The target was a bacterial protein of the DsrE family. The site considered here spanned several strands, the helices beside them and nearby loops, including the N-terminus.

Target sequence: MKTTAVIISQSPLKTLRVAEALRMSVGLTLCDDAVRIVFVDDGVYTLLHTEPARVGMPEYSRHVRTLKDLGHAIYAERESLEERGLERISFKPEIVSRAEVIRLLLDSDAVIRY

Starting nanobody: QVQLQESGGGTVQPGGSLKLSCSAAPEISSSIKAMGWFRQAPGQEREFVAGIERYVTGAYYADSVKGRFTISRDNAMNAVYLQMNSVKAEDTAVYYCAAALRYPNYLRAEWYNYWGQGTQVTVSS

Predicted structure:
């Protein structure tokens, strides 16, 4: 059993890597690992989930809910939200300072950045 | 020796309140990353109740206790507390304090390294 931190630093509107990172994170839970998703920088835009497109809900929204329901932690960096003026966000992540983010990463067995 | 010590258990009426406390031995408190409460009723498996992390103020709750129970901690992780409000007969169980030395999957008991001996909570008329 390992604790893996997955850093999401890019906007889901600019890359498909956000969806890929979240899908991979769900896969890690199938191996009995604990997963910590940490949204920083433009990655915090993921938390502004809008209603699904007419062809369906964005895949990443479902992955975030699944991770929370399975007992895994979702974090958003306070400074990143403040710098972007984001006050109303979905998924109810734990809001943590940049210093706390660093501490979370140092205390993880593995760190993967997207 | 005893690394986690629960207190505050007892008998409470339905709709009442009770506060559980758990103290961590000084030799482990600096290494704790998360603490939580689990409970076990007779004939049932131990189940997650609430959890809290060392460096954040947020908390995690089982759906069955959301809105009724509140977990809190001191800043040094020397202690964790469970405020139980609006208790129900279903809350009758032995309540166990647990501590993890790594950031856990909060629902999974195997992620917790230390366990208290448990404190009985009985909800009866």
């Amino acid at each position: 059993m390992k604790t893996t931190a997955v850093i999401i630093s890019q906007s889901p509107l600019k890359t498909l890597r956000v969806a890929e990172a979240l899908r991979m994170s769900v896969g890690l839970t199938l191996c009995d690992d604990a997963v910590r998703i940490v949204f920083v920088d433009d990655g915090v835009y993921t938390l502004l989930h809008t209603e699904p497109a007419r062809v369906g809900m964005p895949e990443y929204s479902r992955h975030v809910r699944t991770l929370k329901d399975l007992g895994h932690a979702i974090y958003a960096e306070r400074e990143s939200l403040e710098e972007r003026g984001l006050e109303r966000i979905s998924f109810k992540p734990e809001i943590v300072s940049r210093a706390e983010v660093i501490r979370l990463l140092l205390d993880s067995d593995a760190v993967i950045r997207y | 020796q005893v690394q986690l010590q629960e207190s505050g258990g007892g008998t409470v009426q339905p709709g009442g309140s009770l506060k559980l406390s758990c103290s961590a031995a000084p030799e482990i408190s600096s290494s704790i990353k998360a603490m939580g409460w689990f409970r076990q009723a007779p004939g049932q498996e131990r189940e997650f109740v609430a959890g809290i992390e060392r460096y954040v103020t947020g908390a995690y709750y089982a759906d069955s206790v959301k809105g009724r129970f509140t977990i809190s901690r001191d800043n040094a992780m020397n202690a964790v507390y469970l405020q139980m409000n609006s208790v129900k007969a279903e809350d009758t169980a032995v309540y166990y304090c647990a501590a993890a030395l790594r950031y856990p999957n909060y629902l999974r008991a195997e992620w917790y390294n230390y366990w208290g001996q448990g404190t009985q909570v009985t909800v009866s008329s």

Residues are numbered sequentially along each chain, not by an antibody scheme. All structures and outcomes came from computational prediction, not from an assay. Each design made substitutions in the template, the best binder up to that point.

The first design was E53D+W111E. In CDR2, E53 formed a salt bridge with target R36 and a hydrogen bond with target Y75, while W111 in CDR3 lay against target M1, K2, D33 and A34. Given this pair, the variant was expected to fall far short of the template in binding. No reliable pose emerged. A shortened acid and a new charge near target D33 were both plausible causes.

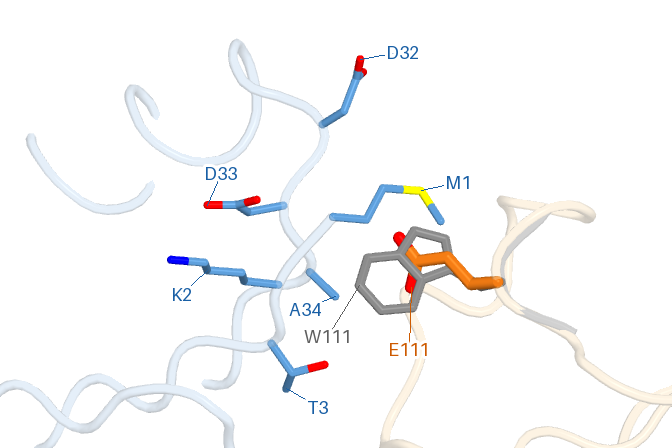
W111E, overlaid on the earlier pose near target M1, K2, D33 and A34, with the old side chain gray, the new one orange and target residues blue. Throughout, dashed lines are the polar contacts of just the one model drawn; the text follows the consensus of the predictions, so the two can differ.

Y55R replaced a CDR2 ring that rested on target R103. Should the binder carry it, affinity was predicted to fall. The binder could not be placed with confidence, perhaps because the two arginines repelled each other.

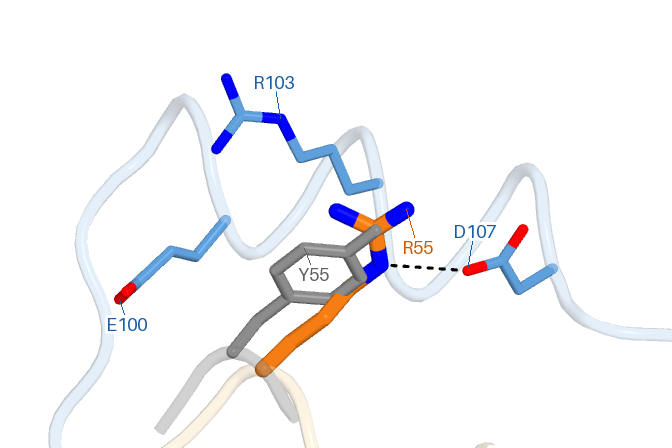
Y55R beside target E100, R103 and D107.

P104V+R108L altered two CDR3 residues: P104 grazed target A34 and G71, and R108 formed a salt bridge with target D32. Predicted binding trailed that of the template by a wide margin, and the pose was uncertain. Either the lost charge pair or a loop loosened by removing proline could have been responsible.

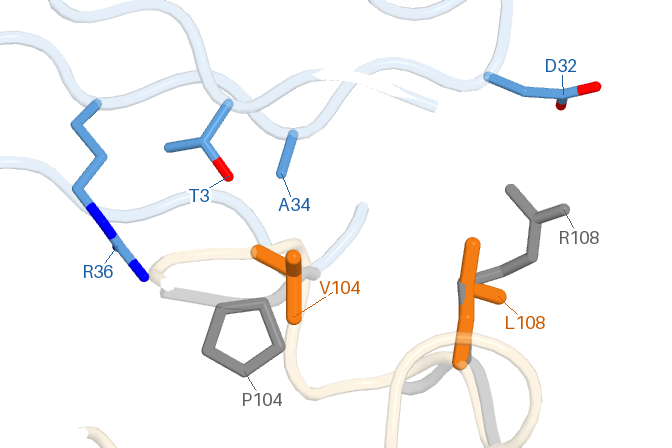
P104V+R108L, overlaid on the earlier pose near target D32, A34 and R36.

N105R changed a CDR3 residue that sat against target G71 and H72 and hydrogen-bonded to H72 and the L70 backbone. There was reason to expect weaker binding. No dependable pose was found, but arginine was probably too long to reproduce the small amide's bonds.

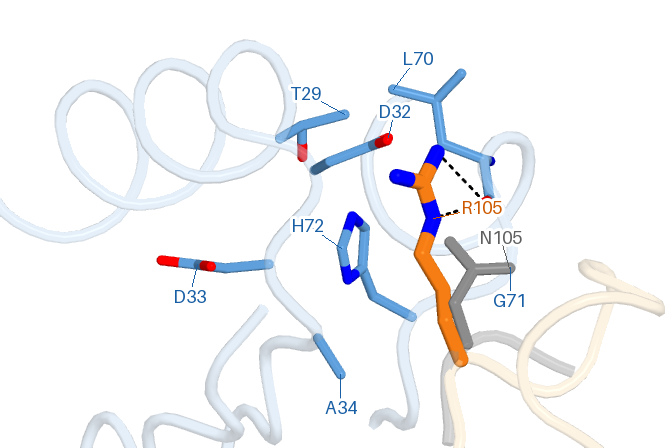
N105R near target L70, G71 and H72.

R102K+L107I also lay in CDR3. R102 bonded to the backbone of target M1 and paired with target D109, while L107 covered target L70 and G71. Given these substitutions, the variant was expected to surpass the template in binding, and both were carried forward. Each new residue kept its predecessor's contacts. Elsewhere, binder V56 gained packing against target Y75 and L104, and the binder's T57 backbone bonded to target E100, although binder K33 lost its salt bridge to target D107. Retaining charge and hydrophobicity in different shapes may have let CDR2 settle more closely, but neither substitution could be credited alone.

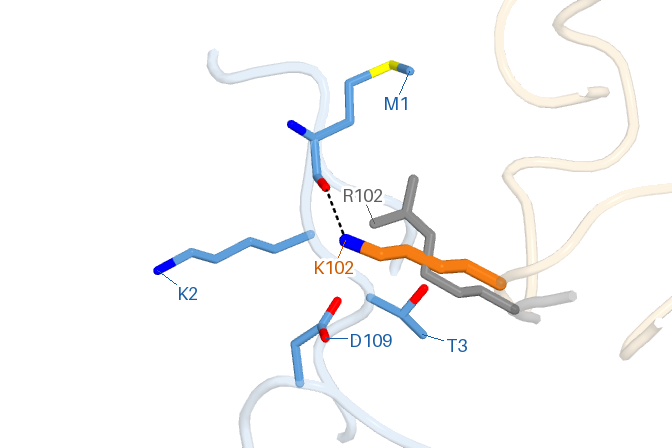
R102K beside target M1 and D109.

E53F+I107H exchanged the glutamate bonded to target R36 and Y75 and the isoleucine lying on target L70 and G71. With both in place, affinity was predicted to fall steeply, and the binding geometry was unresolved. Phenylalanine cannot form a salt bridge, and polar histidine may have suited the leucine contact poorly.

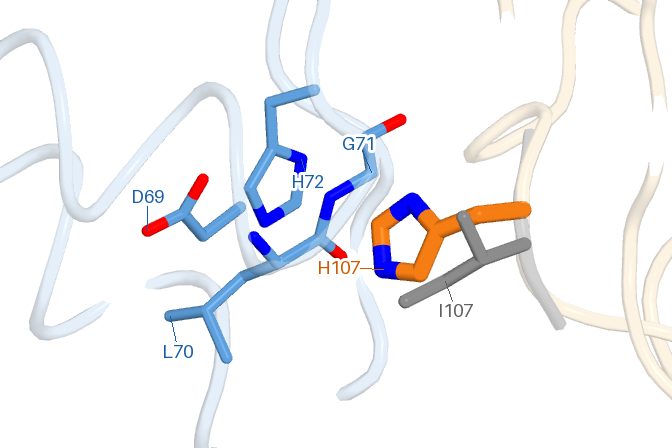
I107H, overlaid on the earlier pose near target L70 and G71.

Y106G removed the side chain of a CDR3 residue whose backbone bonded to that of target G71. Modelled binding lagged far behind the template's, with no trustworthy pose. Glycine can make the same bond, so the likely cost was greater loop flexibility or the loss of support from the ring.

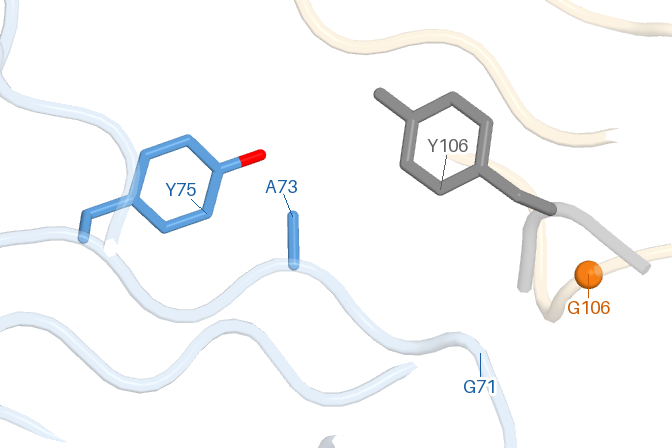
Y106G near target G71, A73 and Y75.

Y103S replaced a CDR3 tyrosine that packed against target R36 and D107 and bonded through its backbone to target T3. There was reason to expect that this weakened binding. Serine kept the backbone bond and the R36 contact, even adding a hydrogen bond there, but no longer reached D107, which regained its salt bridge with binder K33. The added polar contacts apparently did not repay the loss of nonpolar bulk.

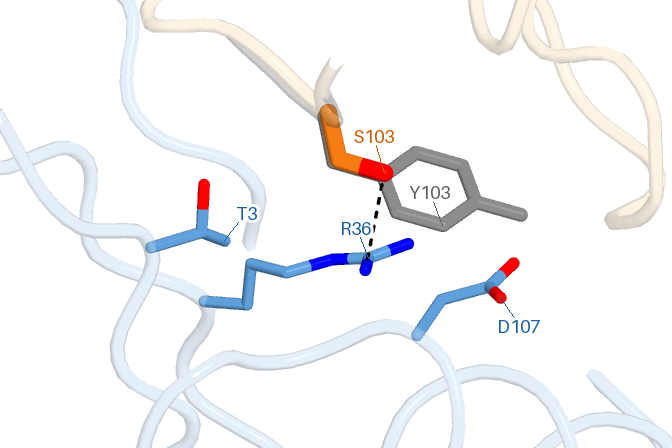
Y103S among target T3, R36 and D107.

E53L+N105Y changed the partner of target R36 and Y75 together with the asparagine bonded to target L70 and H72. Given both, the variant was expected to bind far less well than the template. Its placement was uncertain. Leucine offered no charge or side-chain hydrogen bond, and tyrosine may have crowded the target loop.

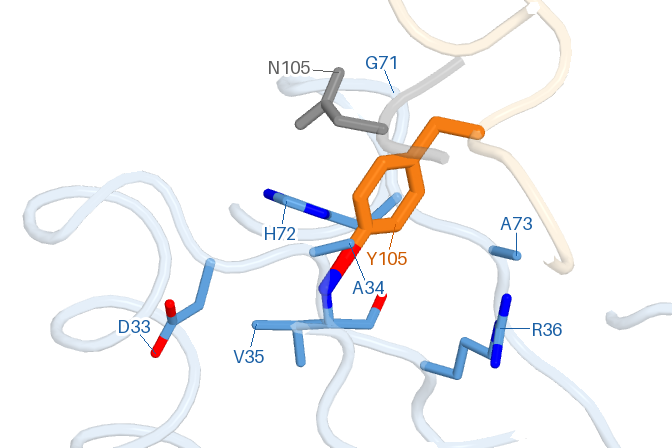
N105Y near target A34, G71 and H72.

N105P+E110L replaced the same asparagine and a CDR3 glutamate resting on target M1. Should the binder carry this pair, its affinity was predicted to drop sharply. Proline touched target A34 and H72 but made neither of the asparagine's hydrogen bonds, and leucine only brushed M1. Binder T57 and K102 also lost their hydrogen bonds to target E100 and M1, respectively, suggesting that the disturbance spread across both loops.

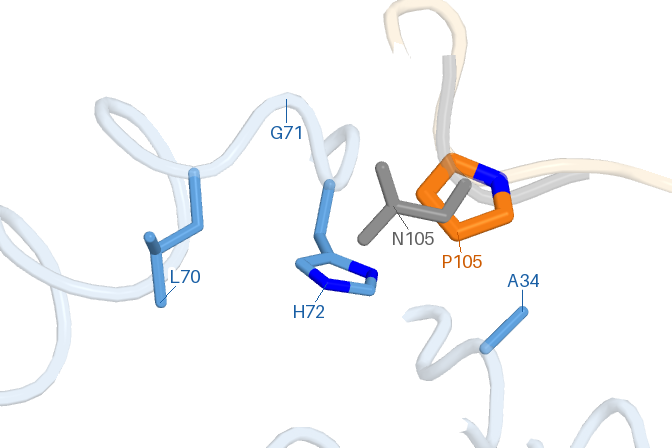
N105P beside target A34, L70, G71 and H72.

R54W+A59R fell in CDR2, where R54 had no persistent target contact and A59 only skimmed target E94. Computed binding surpassed that of the template, which this design replaced. Neither new residue engaged the target more than the old one had. Binder Y103 gained contact with target L104 and the binder's P104 backbone bonded to target R36, while binder V56 and N105 lost some packing. Any benefit seemed indirect, as contacts at the substituted positions did not explain it.

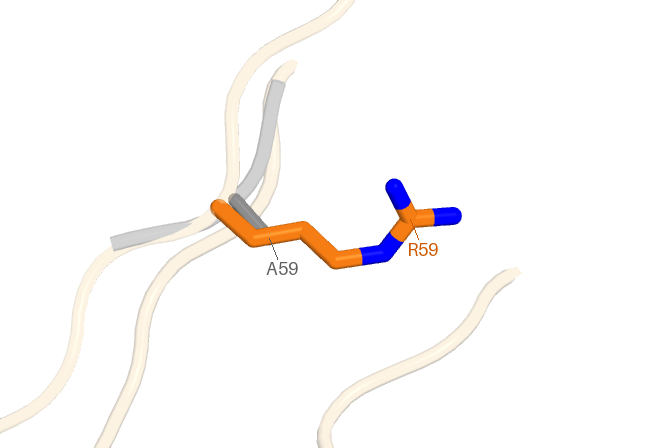
A59R, with no target residue near enough to be drawn.

Y60F+P104E altered a CDR2 tyrosine lying against target A73 and E94 and the proline whose backbone now bonded to target R36. There was reason to expect much weaker binding, and no pose was convincing. Losing proline's rigidity may have disordered CDR3, although the new charge or the missing hydroxyl could also have mattered.

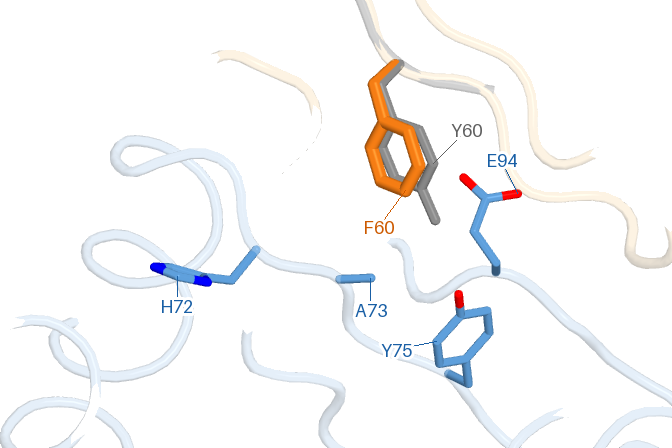
Y60F, overlaid on the earlier pose near target A73 and E94.

R108Y+W111K replaced the arginine paired with target D32 and the tryptophan spread over target M1, K2, D33 and A34. Given these substitutions, binding was expected to fall far short of the template's. The complex was not reliably modelled. The design presumably gave up both a salt bridge and a broad packing surface, whose contributions could not be separated.

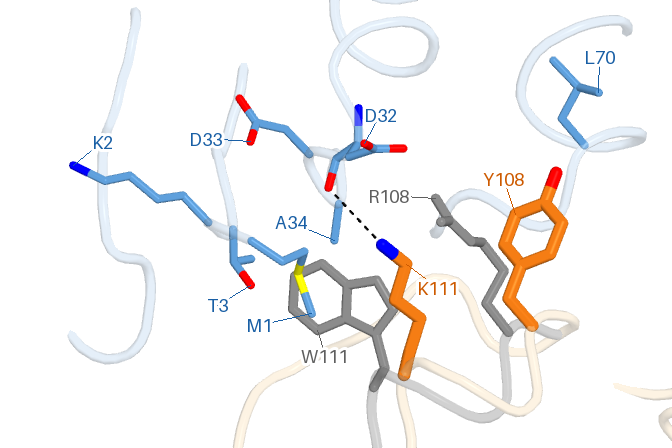
R108Y+W111K near target M1, K2, D32, D33 and A34.

G58E+R59T changed adjacent CDR2 residues, each in marginal contact with target E94. In a binder carrying both, affinity was predicted to decline greatly, and the pose was unresolved. Adding an acid and removing a base beside E94 may have caused repulsion, or the loop may have needed glycine's conformational freedom.

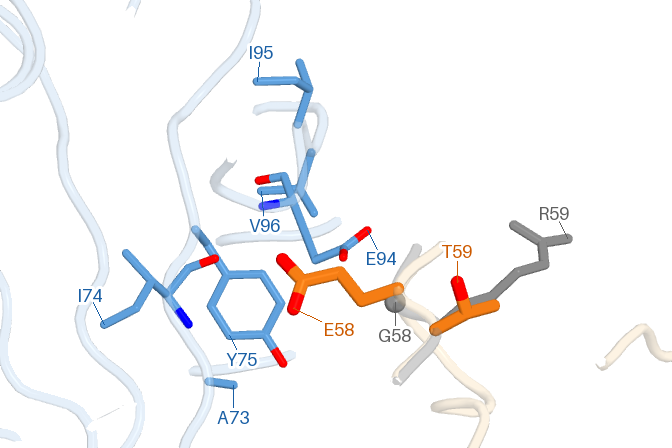
G58E+R59T, overlaid on the earlier pose near target Y75, E94 and V96.

Y103L replaced the tyrosine that now lay against target R36, L104 and D107, its backbone still bonded to target T3. Predicted binding exceeded that of the template, and the substitution was kept. Leucine preserved the backbone bond and packed against T3 and D107. In CDR2, the R59 backbone bonded to target E94, and binder Y60 shifted from target A73 and E94 to K68. Set beside the serine result, this suggested that the position rewarded nonpolar bulk without requiring a ring.

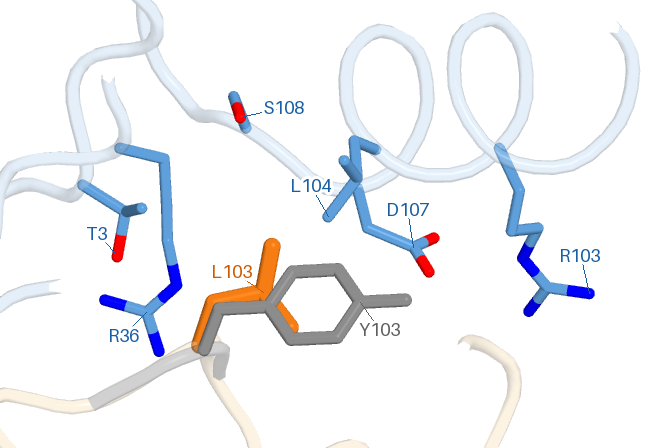
Y103L among target T3, R36, L104 and D107.

T57V+L103R changed the CDR2 threonine hydrogen-bonded to target E100 and the leucine lying against target T3 and D107. There was reason to expect far weaker binding, and no reliable complex was obtained. Valine lacked the threonine hydroxyl, and the new arginine may have been repelled by target R36.

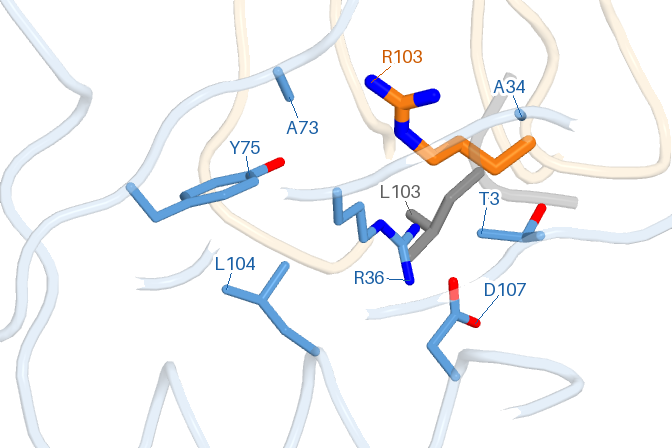
Binder L103R near target T3, R36 and D107.

The best design overall carried R54W+A59R+R102K+Y103L+L107I. Its interface was modelled with confidence, and it was predicted to bind far better than the starting nanobody.

Final sequence: QVQLQESGGGTVQPGGSLKLSCSAAPEISSSIKAMGWFRQAPGQEREFVAGIEWYVTGRYYADSVKGRFTISRDNAMNAVYLQMNSVKAEDTAVYYCAAALKLPNYIRAEWYNYWGQGTQVTVSS

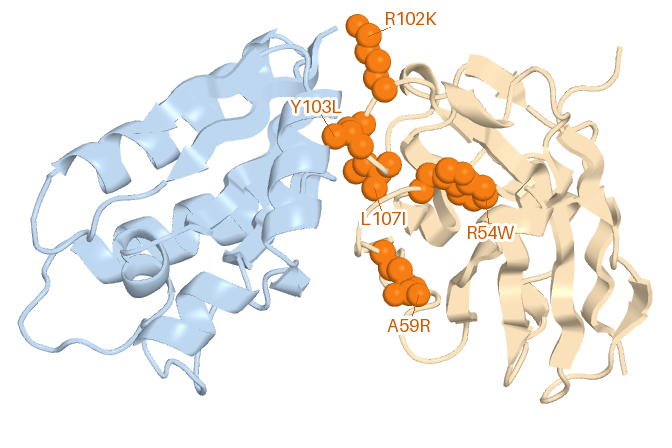
The final complex, with the target pale blue, the binder pale orange and side chains that differ from the start as orange spheres.

Against this target, the predictions favored a CDR3 held by backbone hydrogen bonds from binder positions 103, 104 and 106 to target T3, R36 and G71. Around these, they favored positive side chains at 102 and 108 facing target D109 and D32, leucine at 103, a small amide at 105 for target L70 and H72, an aliphatic residue at 107, and tryptophan at 111 over the target's N-terminus. In CDR2, they favored glutamate at 53 for target R36 and Y75, tyrosine at 55 and valine at 56 against the helix bearing target R103, and threonine at 57 for target E100.

Single substitutions argued against arginine at binder positions 55 and 105, serine at 103 and glycine at 106. Paired substitutions argued, less specifically, against breaking the salt bridges at 53 and 108, placing a charge at 103 or 111, and replacing G58 or P104. The predicted gains came from designs that kept the charge or nonpolar bulk of contacting residues, or changed positions with little direct contact.